A nanobody against ApaG, one round of substitutions at a time

The target is protein ApaG from Gammaproteobacteria: MNTAQLKLQQSIEVKVQPRYLPEHSNEELAEYTFAYTVRIANNSEQSVQLLARHWIITDGNNTIREVEGEGVVGQQPDIMPGESYSYSSGAILSTKTGTMEGSYKMRSFEGVDFNAIIEPFGLVHPNSLQ

The starting nanobody, numbered sequentially along its chain, is: QVQLVETGGGLVQAGGSLRLSCATSGFTLSLYNGGWYRQAPGKERELVASIQFDGITNYADSVKGRFTISRDNAKNTISLEMNSLKPDDTAVYYCNIAYIFSPGKDNWGQGTQVTVSS

This is the structural model for those sequences.
């Protein structure tokens, strides 16, 4: 990773707010549904485009799944300097707890490809906090 | 089986308003992302507005401030309120929905024509 890529990576802030969806879960079948809202803030001086996502999902039994795909929610948004893009999606776990982490593949309008990092966050069923 | 029916298109004078509605059936809309796309003759289909299952919206720059997307999960509808219409808004408008756990498997309506005369 070169200096221009590192500078761009460090200028993209990714914040995630997860939540449990009891009305879309089935505890008898061990299907625990979570939503998460992602905010991607561009603190660089260049416009950037989100091209692809890579998710690493680890459940409470340490089973790892990876999800890769173009865009997010059917979009490859452009994010102007000083602006942010927000979207929501979901994950189904077979356990009451787990984690998600990963990256977004990005491209600056000057043509530099880089990754925006998604720091690990927890997916936690409310009863697991007791 | 997912079904989508668009209504509310028609002929309108520049500066006028229309409200498009997308009625969905065969499922519960609550975990679906939705959107409105449009396609003018000889052009590619383009996103106009999107609305996530939890209400987060996004708009094309060309329609910001003039169009408002909304959803009503109890009525299984996704609507597009279009104000200050311009001749350049003339297109077939399509409703789109996608289940959040089946990315890339979109469901499209048949389309409704919007014609804006000068």
């Amino acid at each position: 990773m070169n200096t221009a890529q590192l500078k761009l990576q460090q200028s993209i802030e990714v914040k995630v707010q997860p939540r449990y969806l009891p009305e879309h879960s089935n505890e008898e079948l061990a299907e625990y549904t979570f939503a998460y809202t992602v905010r991607i803030a561009n603190n660089s001086e260049q416009s950037v485009q989100l091209l692809a996502r890579h998710w690493i999902i680890t459940d409470g039994n340490n089973t790892i799944r990876e999800v890769e795909g173009e865009g997010v929610v059917g979009q490859q948004p452009d994010i102007m300097p000083g602006e942010s893009y927000s979207y929501s999606s979901g994950a189904i776990l077979s356990t009451k707890t787990g984690t998600m982490e990963g990256s977004y593949k990005m491209r600056s309008f000057e043509g530099v490809d880089f990754n925006a990092i998604i720091e690990p966050f927890g997916l936690v069923h409310p009863n697991s906090l007791q | 089986q997912v079904q989508l029916v668009e209504t509310g298109g028609g002929l309108v004078q520049a500066g006028g308003s229309l409200r498009l509605s997308c009625a969905t059936s065969g499922f519960t809309l609550s975990l679906y992302n939705g959107g409105w796309y449009r396609q003018a003759p000889g052009k590619e289909r383009e996103l106009v507005a999107s609305i996530q299952f939890d209400g987060i919206t996004n708009y094309a720059d060309s329609v910001k401030g003039r169009f408002t997307i909304s959803r009503d999960n109890a009525k299984n509808t996704i609507s597009l309120e279009m104000n200050s219409l311009k001749p350049d808004d003339t297109a077939v408008y399509y409703c789109n929905i996608a289940y959040i756990f089946s990315p890339g498997k979109d469901n499209w309506g048949q389309g409704t024509q919007v014609t804006v005369s000068s």

All structures and outcomes here are computed predictions, and none has been tested by experiment.

The first round changes Q to T at position 52, in the binder's CDR2, and the predicted effect is positive. Q52 lies against the target's V73 and Y87, whereas T52 keeps Y87 and exchanges V73 for S88. Elsewhere, binder S50 gains a hydrogen bond to target Q75, and binder D54 loses one to target T37. A compact, branched side chain may fit this strand better. The variant becomes the baseline.

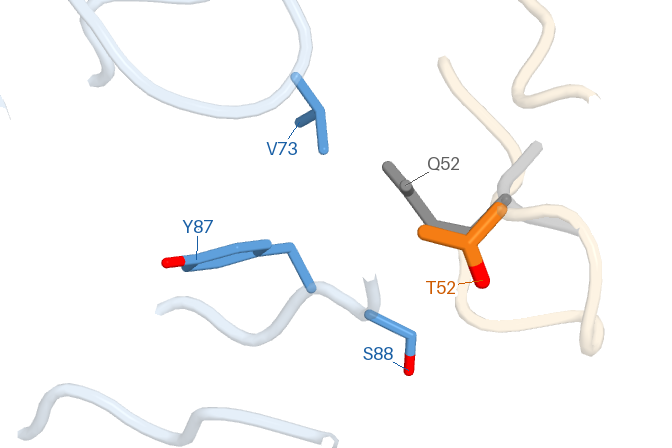
Q to T at position 52 beside target V73, Y87 and S88, with the old side chain gray, the new one orange and the target's residues blue. The close-ups each come from a single predicted structure, whose polar contacts are dashed; only those that persist from model to model count as bonds in the text.

The next substitution, T to S at position 52, leaves the prediction essentially unchanged. Without threonine's methyl group, the residue loses the target's Y87 and only grazes S88. Small size therefore seems to matter more than those particular contacts. T52 stays.

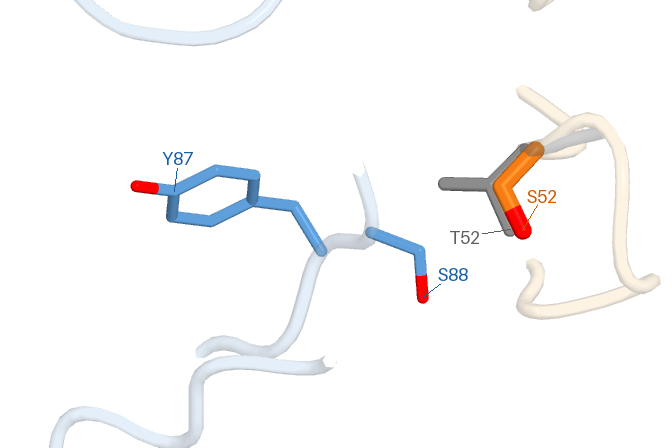
T to S at position 52, with target Y87 and S88.

Three substitutions then come together: S to L at position 50 and F to A at 53, both in CDR2, and F to I at 101 in CDR3. The predicted effect is strongly negative, and the binder can no longer be placed reliably. In the baseline, F53 covers the target's A35, S88 and S89, and F101 covers its T33, G90, A91 and I92. Removing both rings plausibly costs much buried surface, although leucine also removes the hydrogen bond to target Q75.

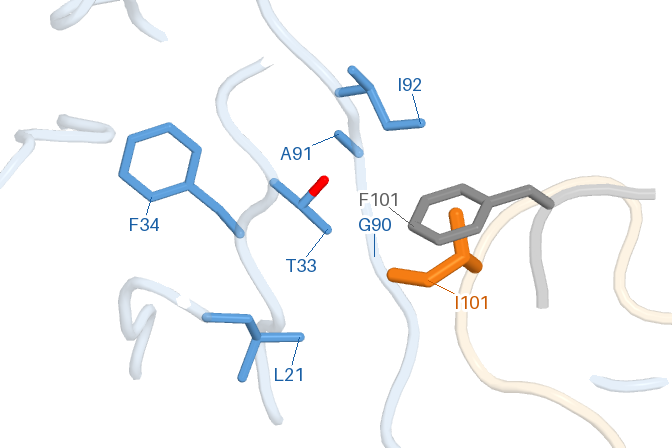
F to I at position 101, among target T33, G90, A91 and I92.

Changing D to E at position 54, in CDR2, has a large negative predicted effect. Glutamate keeps aspartate's salt bridge to target R19 and hydrogen bond to S88, and adds a bond to T37. However, binder S50 loses its bond to target Q75, and binder I56 leaves target Y87. The extra methylene may displace the loop, so that preserving the charge is insufficient.

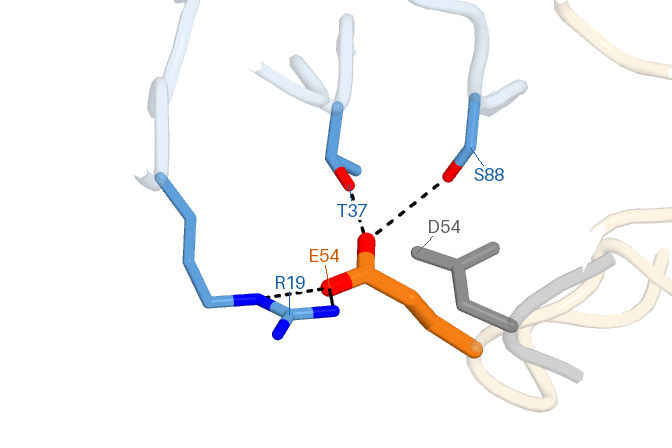
D to E at position 54, with target R19, T37 and S88.

The following round combines S to G at position 30 in CDR1, S to A at 50 and F to Y at 53. Its predicted effect is sharply negative, with no dependable binding arrangement. The baseline's S30 only brushes the target's H24, and alanine cannot make the S50 bond to target Q75. Tyrosine's hydroxyl might be hard to accommodate where F53 sits, but the three changes cannot be separated.

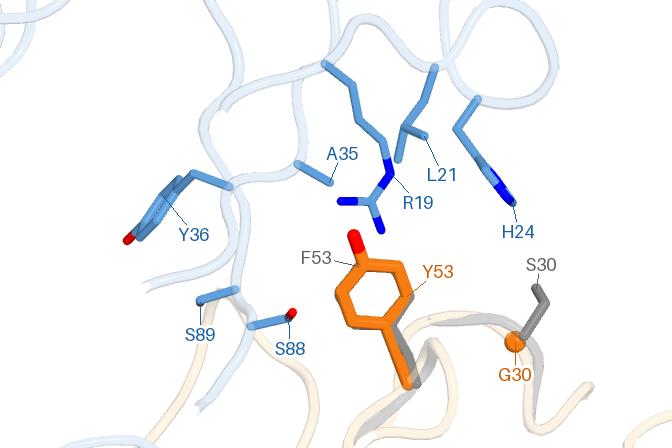
F to Y at position 53 and S to G at 30, laid onto the baseline pose near target H24, A35, S88 and S89.

With F to L at position 53, D to Y at 54 and F to R at 101, the predicted effect is again strongly negative, and the binder's position is uncertain. The variant gives up both phenylalanine rings and the acid that pairs with target R19, and puts a charge where F101 meets a largely nonpolar patch. Any of these could contribute.

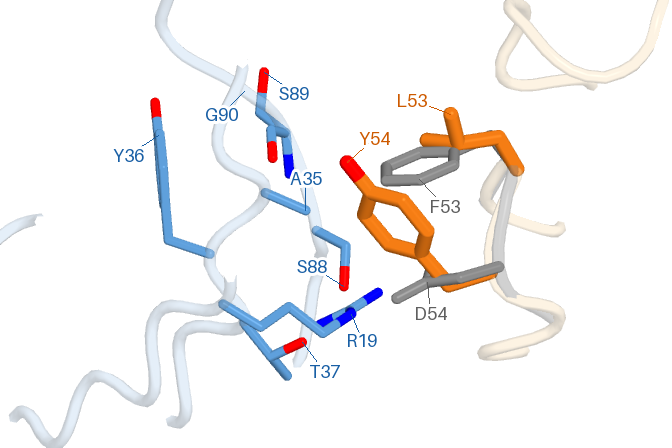
D to Y at position 54 and F to L at 53, overlaid on the baseline pose near target R19, A35, T37 and S88.

Replacing S with E at position 50 is predicted to be neutral. Serine's hydrogen bond to the target's Q75 gives way to a glutamate that rests against Q75 and bonds to the target's Y85, while framework Y37 of the binder picks up a bond to Q75. The exchange appears to be even, and S50 is kept.

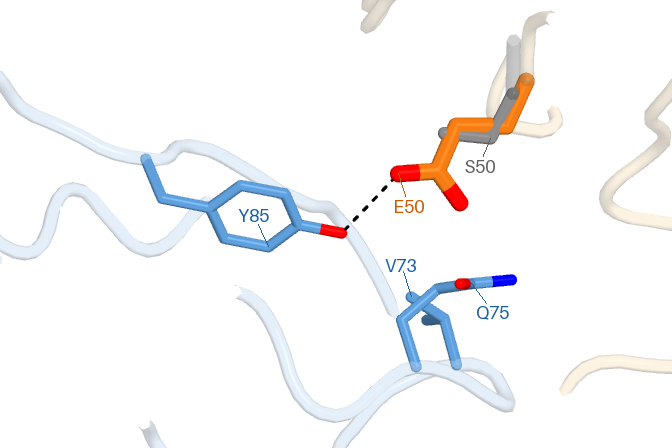
S to E at position 50, with target V73, Q75 and Y85.

For D to Q at position 54, the predicted effect is large and negative. The salt bridge to target R19 becomes a hydrogen bond, the bond to target S88 becomes a simple contact, and binder I56 again loses target Y87. Since glutamate also fares badly despite its charge, the extra length of both is a likely cause.

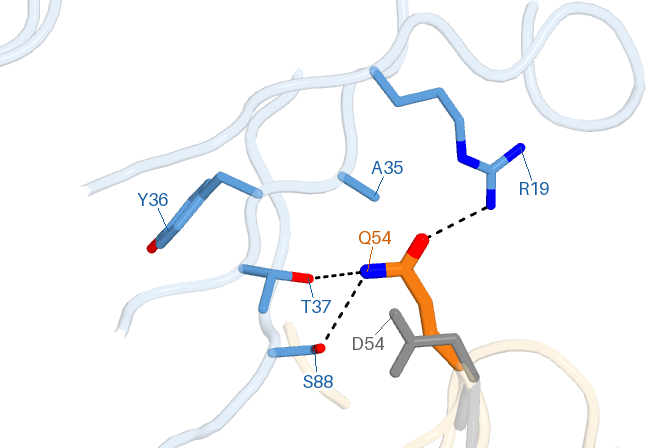
D to Q at position 54, with target R19, T37 and S88.

Substituting G with D at position 104, in CDR3, has a positive predicted effect. Glycine makes no lasting contact, whereas aspartate forms a salt bridge with the target's R53. The binder's N33 and Y37 also gain hydrogen bonds to the target backbone, at S88 and G74 respectively. The charge pair may help seat the whole binding face, and D104 joins the baseline.

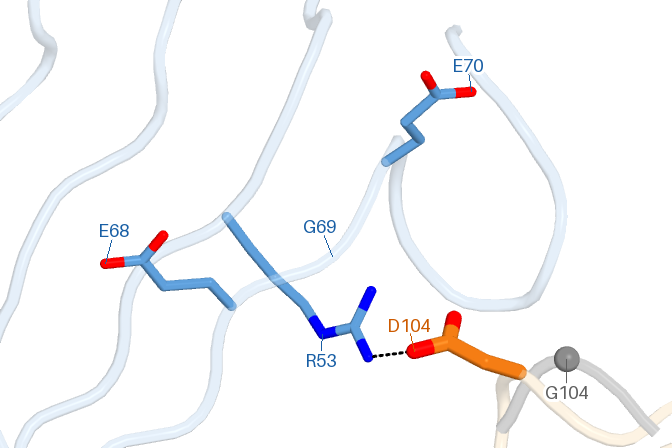
G to D at position 104, with target R53, E68, G69 and E70.

At position 33 in CDR1, N to D gives a negative predicted effect. Asparagine bonds to the backbone of target S88, while aspartate merely skims target V73. Binder T52 also loses target S88, and the bridge from binder D104 to target R53 disappears. Asparagine's amide can donate a hydrogen bond and a carboxylate cannot, which may explain the difference.

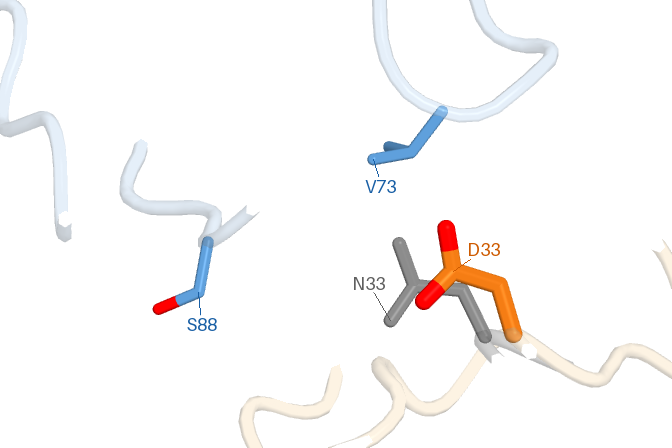
N to D at position 33, with target V73 and S88.

P to E at position 103, in CDR3, makes little predicted difference. Proline has only marginal contact with the target's R53, whereas glutamate forms a salt bridge with it and a hydrogen bond to the target's S89. These contacts do not explain the flat result, and the baseline keeps P103.

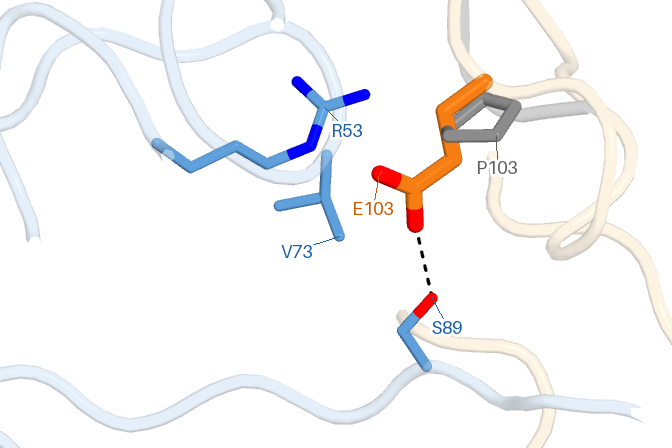
P to E at position 103, with target R53, V73 and S89.

The next round makes three CDR3 substitutions, A to I at position 98, P to E at 103 and D to Q at 106, and the predicted effect is positive. I98 makes a hydrophobic contact with target V73 that alanine does not reach. E103 lies along target R53, pairs with its charge and bonds to target S89. Q106 lightly touches target G74, where aspartate had no stable partner. E103 alone was neutral, so the gain probably needs at least one of the other changes. All three enter the baseline.

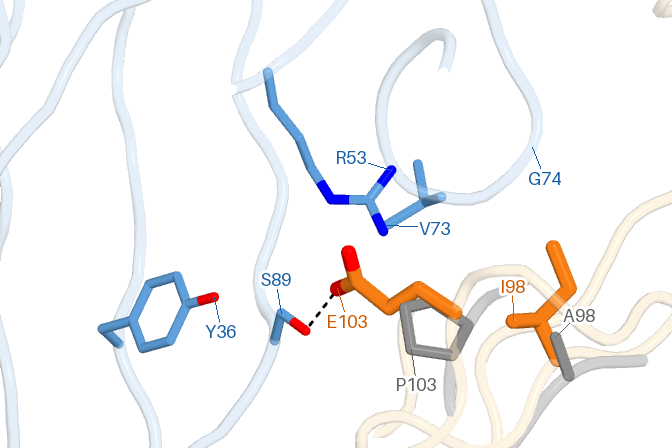
P to E at position 103 and A to I at 98, with target R53, V73, G74 and S89.

When S changes to G at position 50, the prediction holds about level. The hydrogen bond to the target's Q75 shrinks to a faint contact, suggesting that this bond is dispensable. The baseline retains serine.

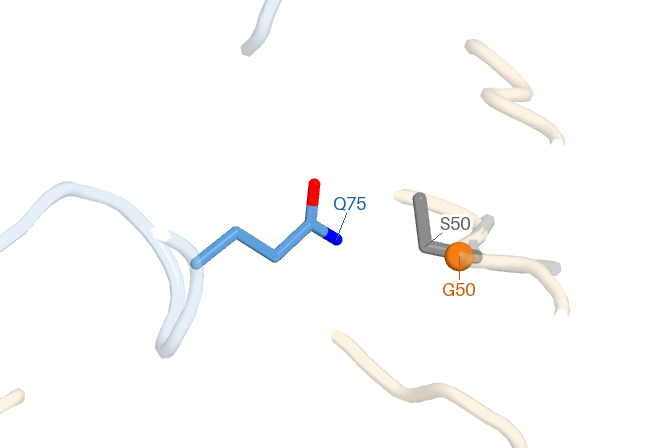
S to G at position 50, with target Q75.

Combining L to N at position 31 in CDR1, N to H at 33 and T to H at 52 produces a strongly negative predicted effect. N31 loses most of leucine's contact with target H24, H33 trades the backbone bond to target S88 for contact with V73, and H52 keeps target Y87 but loses S88. Binder Y37 shifts its bond from target G74 to Q75, binder S50 and I56 each lose a contact, and binder E103 gains contact with target V73. The bulkier histidines may push the interface out of register, though no substitution is isolated.

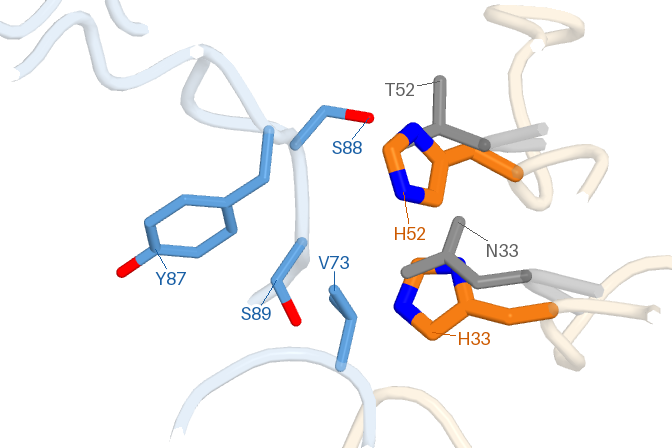
T to H at position 52 and N to H at 33, with target V73, Y87, S88 and S89.

The predicted effect of N to E at position 58, in CDR2, is negative. Both residues lie against the target's Y85 and bond to the backbone of its S86, so the contacts leave the decline unexplained. N58 remains.

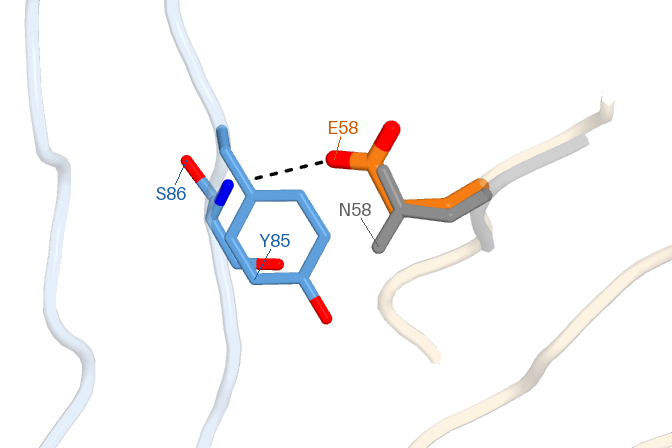
N to E at position 58, with target Y85 and S86.

Exchanging F for L at position 101 has no appreciable predicted effect. Leucine covers the same target residues, T33, G90, A91 and I92, although binder E103 no longer lies as closely along target R53. The patch appears to accept a sizeable hydrophobic group without needing a ring. F101 is retained.

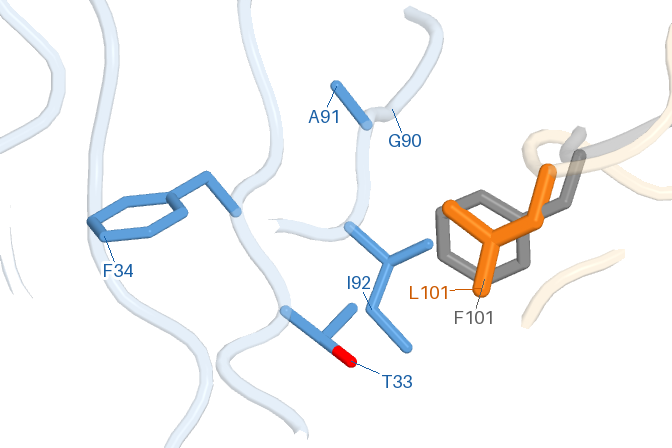
F to L at position 101, with target T33, G90, A91 and I92.

A round with T to D at position 52, F to W at 53 and D to N at 54 has a large negative predicted effect. D52 hydrogen-bonds to target S88 but leaves Y87, and W53 reaches target L21 while losing S89. N54 keeps hydrogen bonds to target R19 and S88 but forfeits the salt bridge, and binder I56 loses target Y87. New contacts from binder I100 to target G90 and binder E103 to target V73 do not compensate. Lost charge pairing, a larger ring or a poorly placed acid could each be responsible.

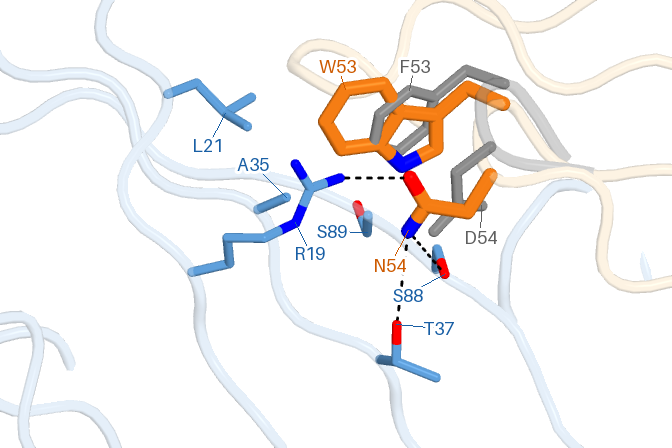
F to W at position 53 and D to N at 54, with target R19, L21, A35 and S88.

The best design overall is the baseline carrying Q to T at position 52, A to I at 98, P to E at 103, G to D at 104 and D to Q at 106. It is predicted to be far better than the start, and its interface is modelled with confidence.

Its sequence is: QVQLVETGGGLVQAGGSLRLSCATSGFTLSLYNGGWYRQAPGKERELVASITFDGITNYADSVKGRFTISRDNAKNTISLEMNSLKPDDTAVYYCNIIYIFSEDKQNWGQGTQVTVSS

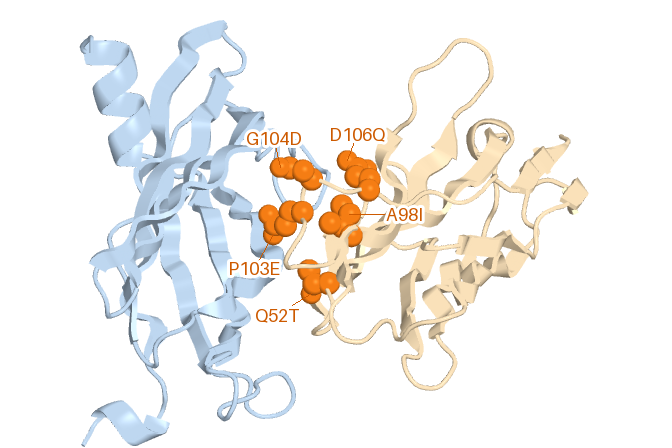
The final complex, with the target pale blue, the binder pale orange and the side chains that differ from the start as orange spheres.

The predictions favor a binder that follows the target's strand from Y85 to I92 and places acids at the arginines on either side. Target R19 is best met by the short aspartate at binder position 54, and target R53 by aspartate at 104, with glutamate at 103 neutral on its own. Along the strand, the favored binder residues are a small T or S at 52 and asparagines at 33 and 58, which bond to the target backbone.

Hydrophobic cover comes from binder F53 over target A35, S88 and S89, from F or L at binder position 101 over the target's T33 and G90 to I92, and from binder I98 against target V73. Every variant that replaces F53 fares much worse, though always alongside other changes, and I98 is likewise never tried alone. Binder position 50 tolerates S, E or G. The predictions disfavor longer side chains at 54, acids in place of N33 or N58, and combinations that add bulk beside target S88, even when these create new contacts.